Designing a nanobody against a LacI family regulator

The target is a LacI family DNA-binding transcriptional regulator from Woeseia sp.

Target sequence: MISNSPTSDATLSDVAERAGVSIKTASRVVNNEEHVRPTTRAQVLAAVVALNYRPNEYARYLASRRSSHRP

Starting nanobody, numbered sequentially along the chain: QVQLQESGGGLVQAGGSLRLSCAASGGDFAGMNGAWFRQAPGKAREFAAGINPFGDITDYEDSVKGRFTISRDNAKNTMYLQMNSLKPEDTAVYYCAANYNLNNFGFSSESSYDYWGKGTQVTVSS

The two are predicted to dock like this:
């Protein structure tokens, strides 16, 4: 789900460019994957906050708290 | 390395208010989840409040909900806990904590936090 707020204008590519990393590295950080150096993680997350990047955070949060599968 | 330092603790009358600050140095606080934990005398340390990196998703322990407000100012590299309507049972050492987990909306897990302050004493007299 893409937010209807200004945050939907920032892309992962924009985050990667601002942070000075590859799109793959930015993706790993955004998805909380391991094996990223702490300094790299900090750089990417600072870019995420600066750009207000929030592509599916709310939807993922709600889905993780509510199961909507058939029993 | 990120270092966290609490301030603003002290002695306050029941019903009063106090604002705690958690300042980060030696690195970025921006991009981290933040939390406040507290430890009353003779009790285990417990979650009080948590906040995401953007400052718009928060969570509170039931006993403080409606009285405490967590906030952050990323430009000042600082997180806050506004404590209103204080009660003697709020007496505790308050610790700030942080981690790098962009999508962590379950803020209460003590073991998920990598960085901790040394604590600040809050004492609420009746």
């Amino acid at each position: 789900m893409i937010s209807n707020s200004p945050t939907s204008d920032a892309t992962l590519s924009d985050v990667a460019e601002r942070a000075g990393v590859s799109i793959k590295t930015a993706s790993r950080v955004v998805n909380n994957e391991e094996h990223v150096r702490p300094t790299t993680r900090a750089q990417v997350l600072a870019a995420v906050v600066a750009l207000n990047y929030r592509p599916n955070e709310y939807a993922r949060y709600l889905a993780s708290r509510r199961s909507s599968h058939r029993p | 390395q990120v270092q966290l330092q609490e301030s603003g603790g002290g002695l306050v009358q029941a019903g009063g208010s106090l604002r705690l600050s958690c300042a980060a140095s030696g690195g970025d606080f921006a991009g981290m989840n933040g939390a406040w934990f507290r430890q009353a005398p003779g009790k285990a340390r417990e979650f009080a409040a948590g906040i995401n990196p953007f400052g718009d998703i928060t969570d509170y322990e039931d006993s403080v909900k409606g009285r405490f407000t967590i906030s952050r100012d990323n430009a000042k590299n600082t997180m806050y806990l506004q404590m209103n309507s204080l009660k003697p049972e709020d007496t505790a050492v308050y610790y700030c904590a942080a981690n790098y987990n962009l999508n962590n909306f379950g803020f209460s897990s003590e073991s998920s936090y990598d960085y901790w302050g040394k604590g600040t004493q809050v004492t609420v007299s009746s």

Every structure and effect described here comes from computational prediction rather than measurement.

The first step, D56Y in the binder's CDR2, ranks lower than the starting design. The swap trades a small acidic side chain for a large aromatic one, but neither version can be placed reliably on the target, so contacts offer no explanation. Asp56 stays.

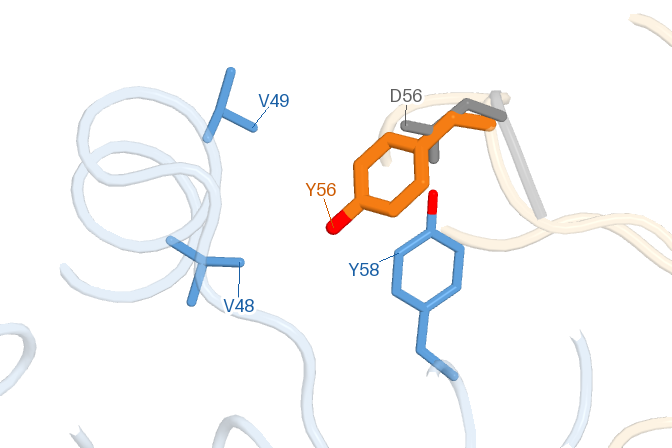
D56Y near target Val48, Val49 and Tyr58, with the old binder overlaid on the new pose and, as in all close-ups, the old side chain gray, the new one orange and target residues blue. These views use one predicted model apiece and draw its polar contacts as dashes; the text follows the consensus of the predictions, so the two can differ.

Next, D28F in CDR1 joins F54W/D56Q in CDR2, and the combination is predicted to be deleterious. It removes negative charge and adds aromatic bulk, yet the binding geometry remains uncertain. No single swap can be blamed, and the starting design is retained.

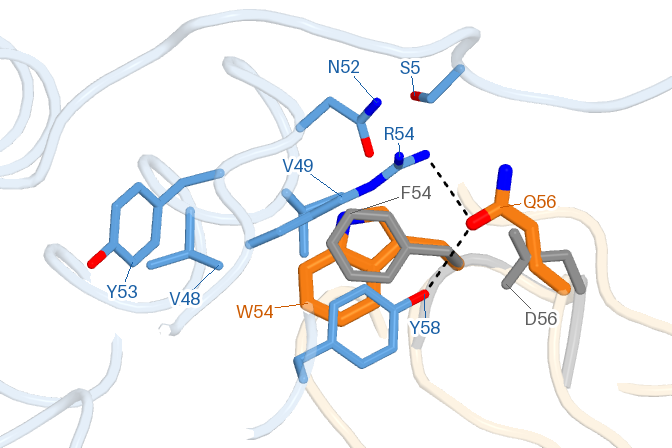
F54W/D56Q near target Val48, Val49, Arg54 and Tyr58, with the old binder overlaid on the new pose.

P53L, also in CDR2, is expected to enhance affinity. A credible pose now emerges, with binder Leu53 resting against Val49 on a target helix. Leucine reaches farther than proline and frees the backbone from the proline ring, and either property may help the loop settle on this nonpolar surface. This variant becomes the best design so far.

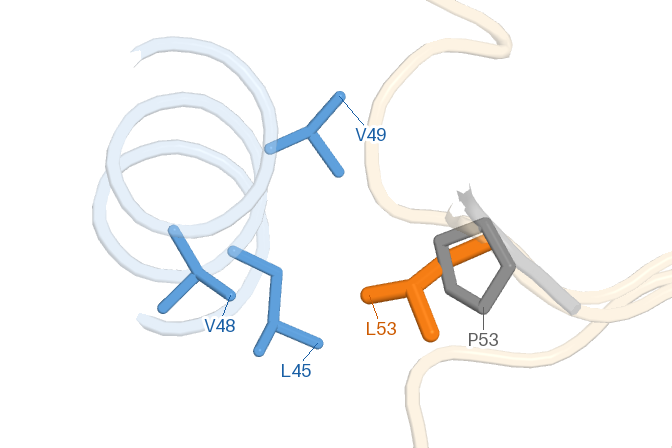
P53L beside target Leu45, Val48 and Val49.

With Leu53 in place, the neighboring swap F54I is expected to give a much weaker binder. Binder Phe54 lies against target Val48, Val49, Asn52, Arg54 and Tyr58, spanning a helix end and the stretch that follows it. With isoleucine, the model no longer finds a dependable pose. Both residues are hydrophobic, so the site probably needs the breadth and flat shape of the ring.

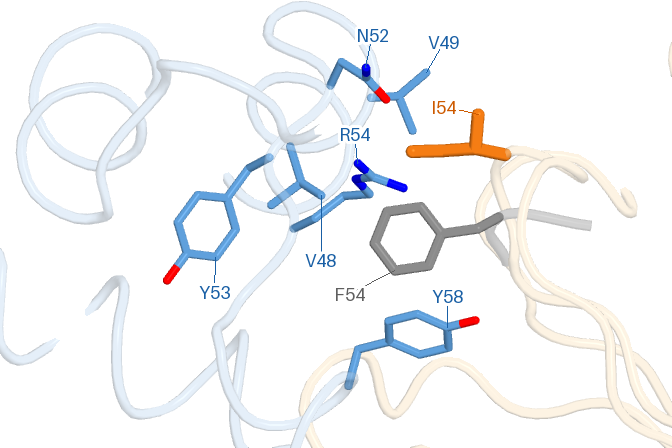
F54I among target Val48, Val49, Asn52, Arg54 and Tyr58.

F54N likewise ranks far lower than the best design so far. Asparagine is small and polar, a poor substitute for a ring that covers the target's valines, and the pose again becomes uncertain. Its ability to form hydrogen bonds apparently does not compensate, and Phe54 is kept.

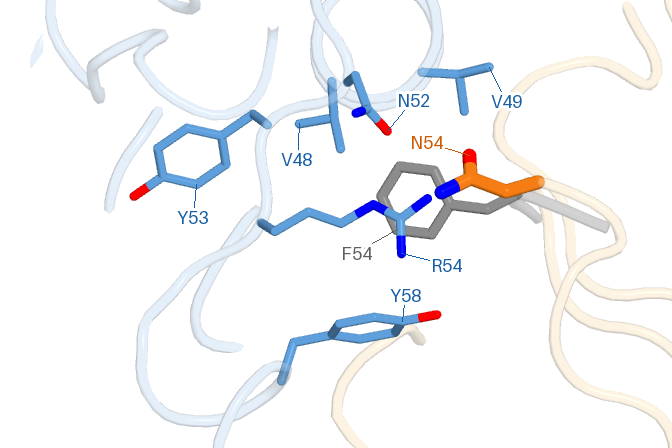
F54N near target Val48, Val49, Asn52, Arg54 and Tyr58, with the variant overlaid on the earlier design's pose.

The following step, F54K/Y100F/N101S, is predicted to be strongly deleterious. Besides Phe54, it alters CDR3, where binder Tyr100 leans on target Arg41, Ala42 and Leu45 and binder Asn101 forms a hydrogen bond with target Asn32. The variant has no well-defined placement. Losing Phe54 could account for that alone, so the result says little about the CDR3 swaps, and the set is dropped.

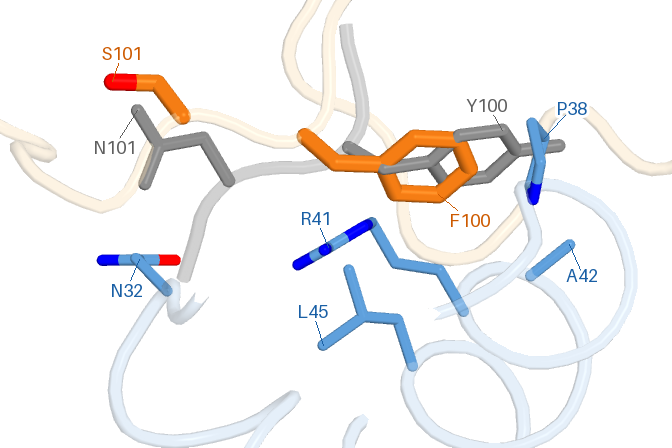
Y100F/N101S near target Asn32, Arg41, Ala42 and Leu45, with the variant overlaid on the earlier design's pose.

F54W/I57Q/Y115F is expected to reduce affinity. Binder Trp54 still meets target Val48 and Arg54, adds Pro55 and Tyr53, and hydrogen bonds to the Tyr53 backbone, but it leaves Val49, Asn52 and Tyr58. Binder Gln57 gives up the contacts of Ile57 with target Tyr58, Tyr61 and Leu62, while Phe115 in CDR3 loses a marginal touch on target Pro38.

Elsewhere, binder Phe105 gains contact with target Glu57, but binder Asn52 and Asp56 lose their hydrogen bonds to target Tyr58. Reduced engagement of that tyrosine is a plausible cause, although the swaps cannot be separated. None is carried forward.

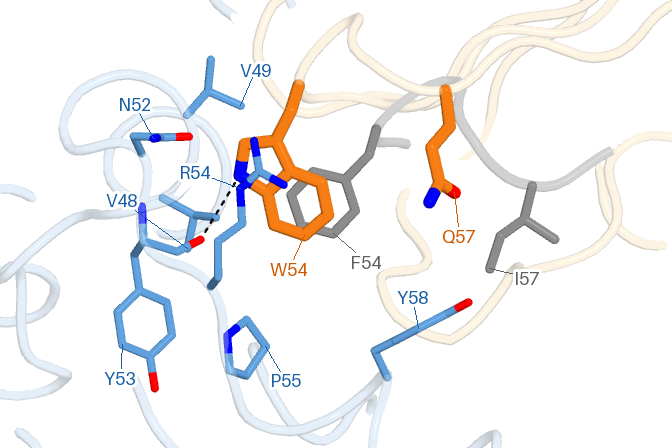
F54W/I57Q near target Val48, Tyr53, Arg54, Pro55 and Tyr58.

I57D/Y100E/F105V ranks far lower and is also set aside. Binder Ile57 and Phe105 both lie against target Tyr58 and Tyr61, while Tyr100 covers the helix bearing Arg41 and Leu45. Replacing them with acids and a small valine leaves no trustworthy pose. Glutamate might in principle pair with Arg41, but the combined loss of nonpolar surface seems to outweigh any such benefit.

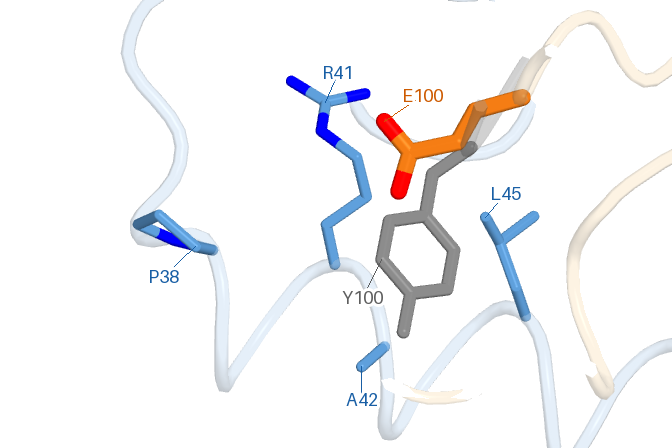
Y100E facing target Pro38, Arg41, Ala42 and Leu45.

In CDR1, A30V is expected to make a stronger binder. Ala30 only grazes target Ala46, whereas the larger Val30 sits against target Val49, the residue already contacted by binder Leu53 and Phe54. The added methyl groups probably fill out this hydrophobic cluster, enough to offset a lost hydrogen bond between the binder's Leu102 backbone and target Asn32. The best design so far now carries A30V/P53L.

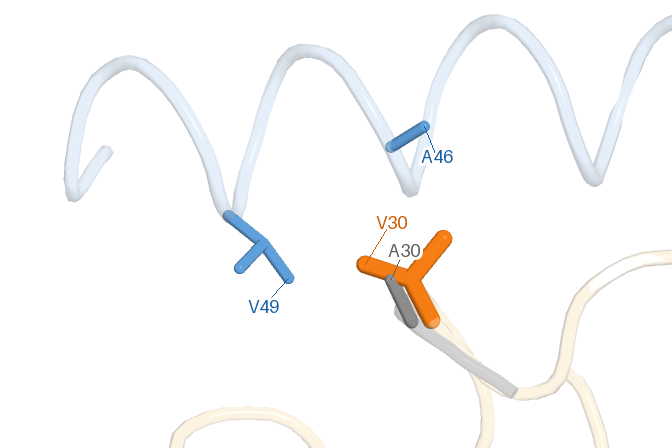
A30V next to target Ala46 and Val49.

One position along, G31V is predicted to be highly deleterious. Binder Gly31 skims target Leu45, Ala46 and Val49, and valine makes fuller contact with Ala42, Leu45 and Ala46. However, binder Val30 loses target Val49, and binder Phe54 loses target Asn52. A side chain here seems to act as a wedge, gaining contacts at the expense of its neighbors, so glycine remains.

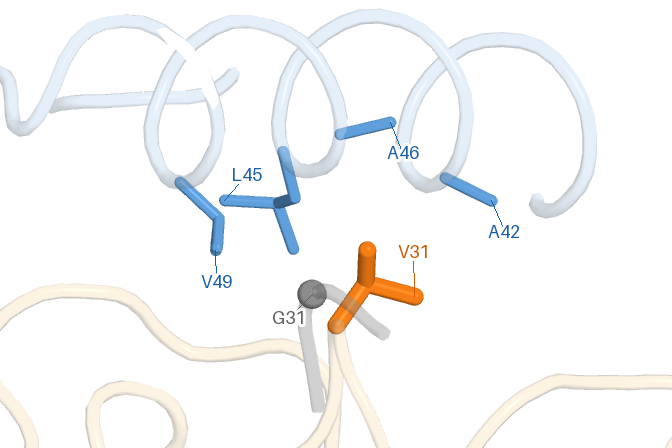
G31V against target Ala42, Leu45, Ala46 and Val49.

D56Q, now tested alone, is expected to reduce affinity. Binder Asp56 forms a salt bridge with target Arg54 and a hydrogen bond with target Tyr58. Glutamine hydrogen bonds to both, and the binder's Leu102 backbone regains its bond to target Asn32, but the charge pairing is gone. That pairing is the likely reason to keep aspartate.

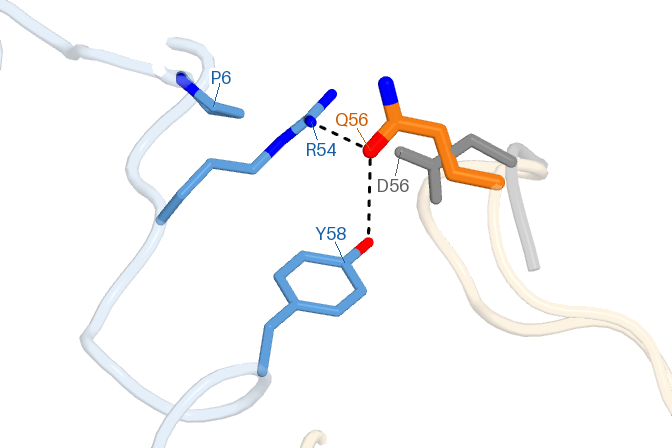
D56Q beside target Arg54 and Tyr58.

The step F54R/I57V/Y115R is expected to produce a far weaker binder. It removes the Phe54 ring, shortens the side chain touching target Tyr58 and Tyr61, and puts a charge where Tyr115 brushes target Pro38. The predicted placement becomes unreliable. An arginine at binder position 54 would face nonpolar valines and the target's own Arg54, a plausible mismatch, though the other swaps may contribute. All are discarded.

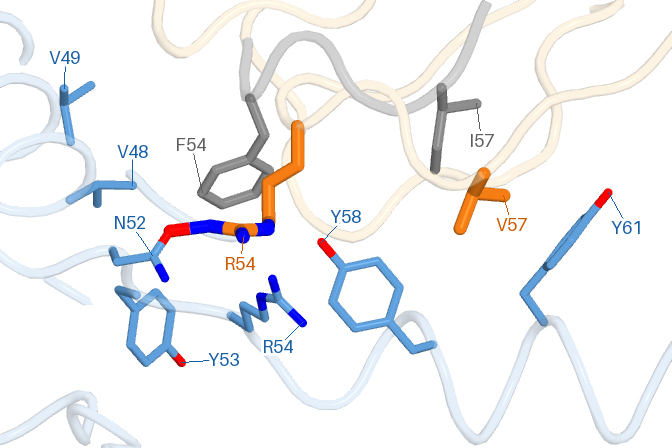
F54R/I57V near target Val48, Val49, Arg54, Tyr58 and Tyr61.

F54I, repeated in the design that includes Val30, again ranks far lower. The ring's contacts with target Val48, Val49, Asn52 and Arg54 give way to an uncertain pose. The extra hydrophobic contact from CDR1 does not rescue the swap, which supports the view that Phe54 anchors the interface.

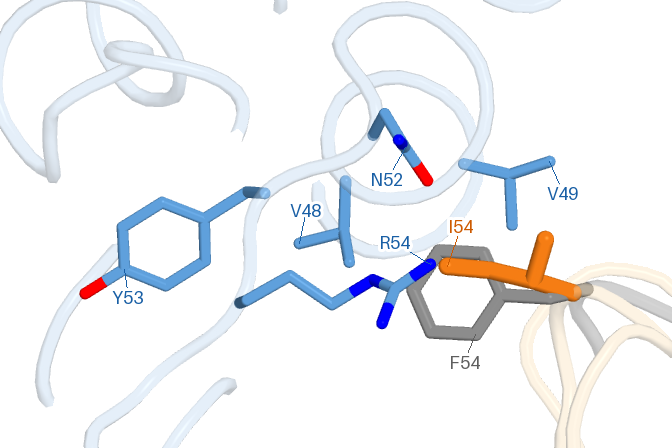
F54I surrounded by target Val48, Val49, Asn52, Tyr53 and Arg54.

D56N is predicted to be deleterious. Asparagine is nearly the same shape as aspartate and preserves the hydrogen bond to target Tyr58, and binder Val30 even gains contact with target Ala46. What disappears is the salt bridge to target Arg54. Since both neutral amides fall short, the negative charge appears to be what matters, and Asp56 is retained.

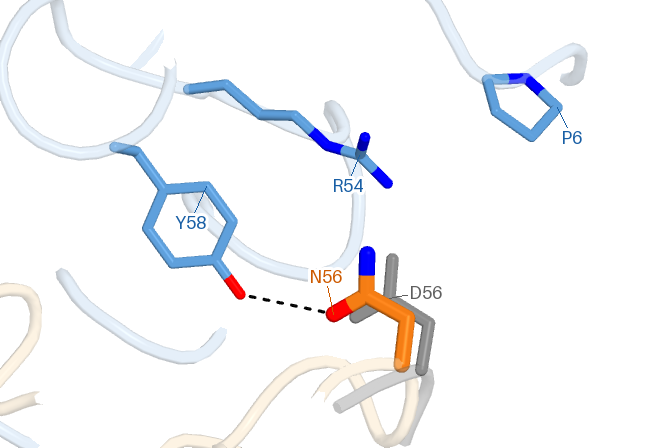
D56N beside target Arg54 and Tyr58.

G31F is expected to reduce affinity sharply. The new ring lies on target Leu45, Ala46 and Val49, and CDR3 picks up contacts: binder Leu102 forms a backbone hydrogen bond with target Val30, and binder Asn103 reaches target Asn31 and Pro55. Meanwhile, binder Leu53 loses target Val49, and Phe54 loses both Val48 and Val49. As with valine, bulk at position 31 appears to displace more valuable contacts, and Gly31 stays.

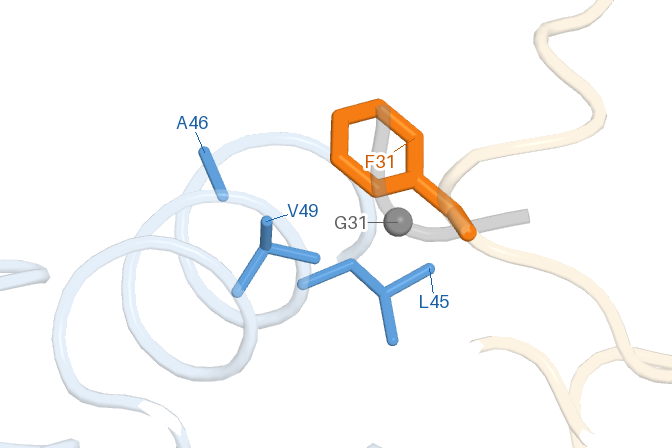
G31F against target Leu45, Ala46 and Val49.

Within CDR3, N103M/F105N/S109P is predicted to be beneficial. Binder Asn103 touches only target Glu57, whereas Met103 extends across Glu57, Tyr58 and Tyr61 and hydrogen bonds through its backbone to target Asn32. A flexible, nonpolar methionine is well suited to aromatic surfaces, and it takes over the tyrosines vacated when Phe105 becomes Asn105. Neither Asn105 nor Pro109 makes lasting contact with the target, although proline may stiffen the loop.

In addition, the binder's Leu102 backbone bonds to target Asn32 and binder Phe107 reaches target Arg65, while binder Ile57 loses target Tyr58. This step cannot apportion credit among the swaps, and all three enter the best design so far.

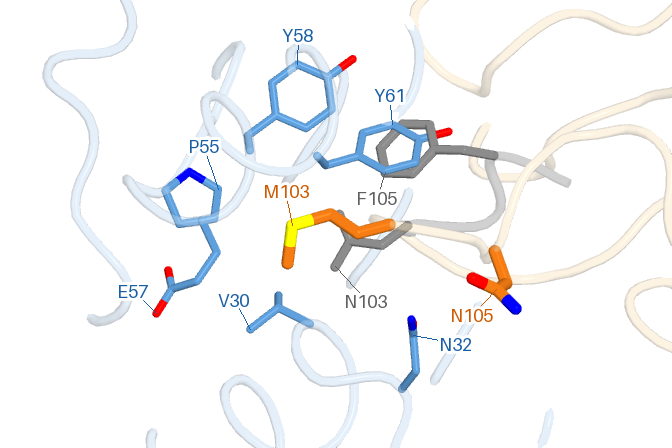
N103M/F105N near target Asn32, Glu57, Tyr58 and Tyr61.

The reversal N105F is predicted to be neutral. Binder Phe105 returns to target Tyr58 and Tyr61, and Ile57 recovers Tyr58. In exchange, binder Met103 loses Tyr61, and the backbones of Leu102 and Met103 both lose their hydrogen bonds to target Asn32. The methionine and phenylalanine seem to compete for the same surface. This suggests that the previous gain comes from N103M, S109P or both, rather than from F105N. Asn105 is left in place.

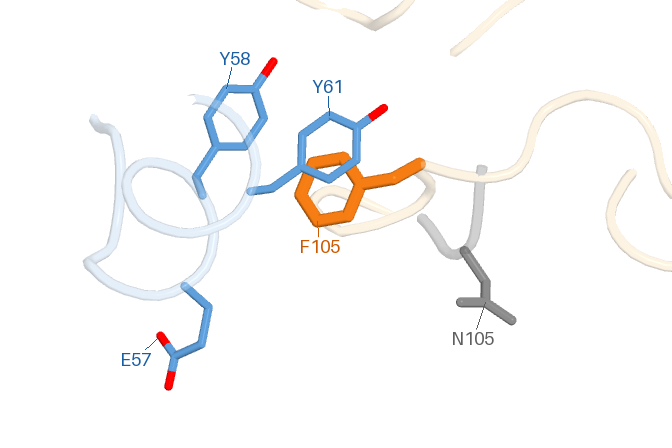
N105F beside target Glu57, Tyr58 and Tyr61.

I57R ranks about level with the best design so far. Binder Ile57 touches target Leu62, while arginine finds no stable partner. The pose shifts, binder Asn52 and Phe54 disengage from target Tyr58, and the Met103 backbone loses its bond to target Asn32. The contacts do not explain why these losses cost so little. With no gain, Ile57 is kept.

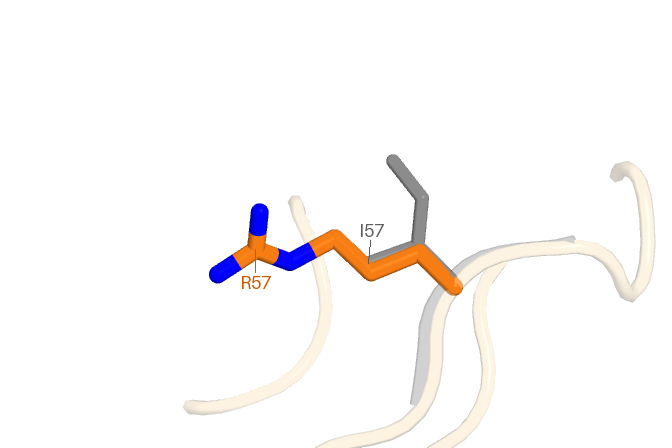
I57R with the old binder overlaid on the new pose and no target residue near enough to be drawn.

The best design overall carries A30V/P53L/N103M/F105N/S109P. It ranks far higher than the start, and its interface is predicted with moderate confidence.

Final sequence: QVQLQESGGGLVQAGGSLRLSCAASGGDFVGMNGAWFRQAPGKAREFAAGINLFGDITDYEDSVKGRFTISRDNAKNTMYLQMNSLKPEDTAVYYCAANYNLMNNGFSPESSYDYWGKGTQVTVSS

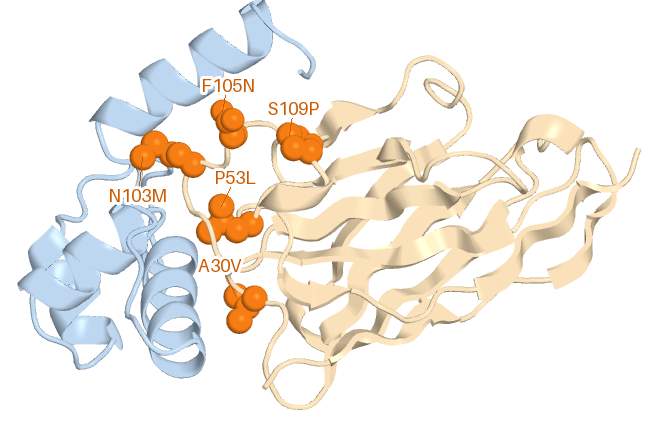
The whole final complex, with the target pale blue, the binder pale orange and the side chains that differ from the start as orange spheres.

For this target, the predictions favor a closely fitted hydrophobic cluster around its Leu45, Ala46, Val48 and Val49. The binder supplies phenylalanine at position 54, leucine at 53 and valine at 30, with glycine at 31 apparently allowing them to approach. Beside this cluster, a negative charge at binder position 56 is preferred for pairing with target Arg54.

The predictions also favor nonpolar cover for target Tyr58 and Tyr61, provided by binder Met103 in the final design, with no further benefit from phenylalanine at 105. Binder Tyr100 lies along target Arg41, Ala42 and Leu45, although its contribution is never isolated. Hydrogen bonds complete the modelled interface, linking the CDR3 backbone to target Asn32 and binder Asn52, Asp59 and Asn104 to target Tyr58, His69 and Tyr61, respectively. Position 57 appears more tolerant, accepting arginine as well as isoleucine.

The changes to avoid, by these predictions, are replacing the Phe54 ring with an aliphatic or polar side chain, adding bulk at position 31 and neutralizing Asp56. A larger side chain is expected to help where it fills available space, and to hurt where it pushes its neighbors off the target.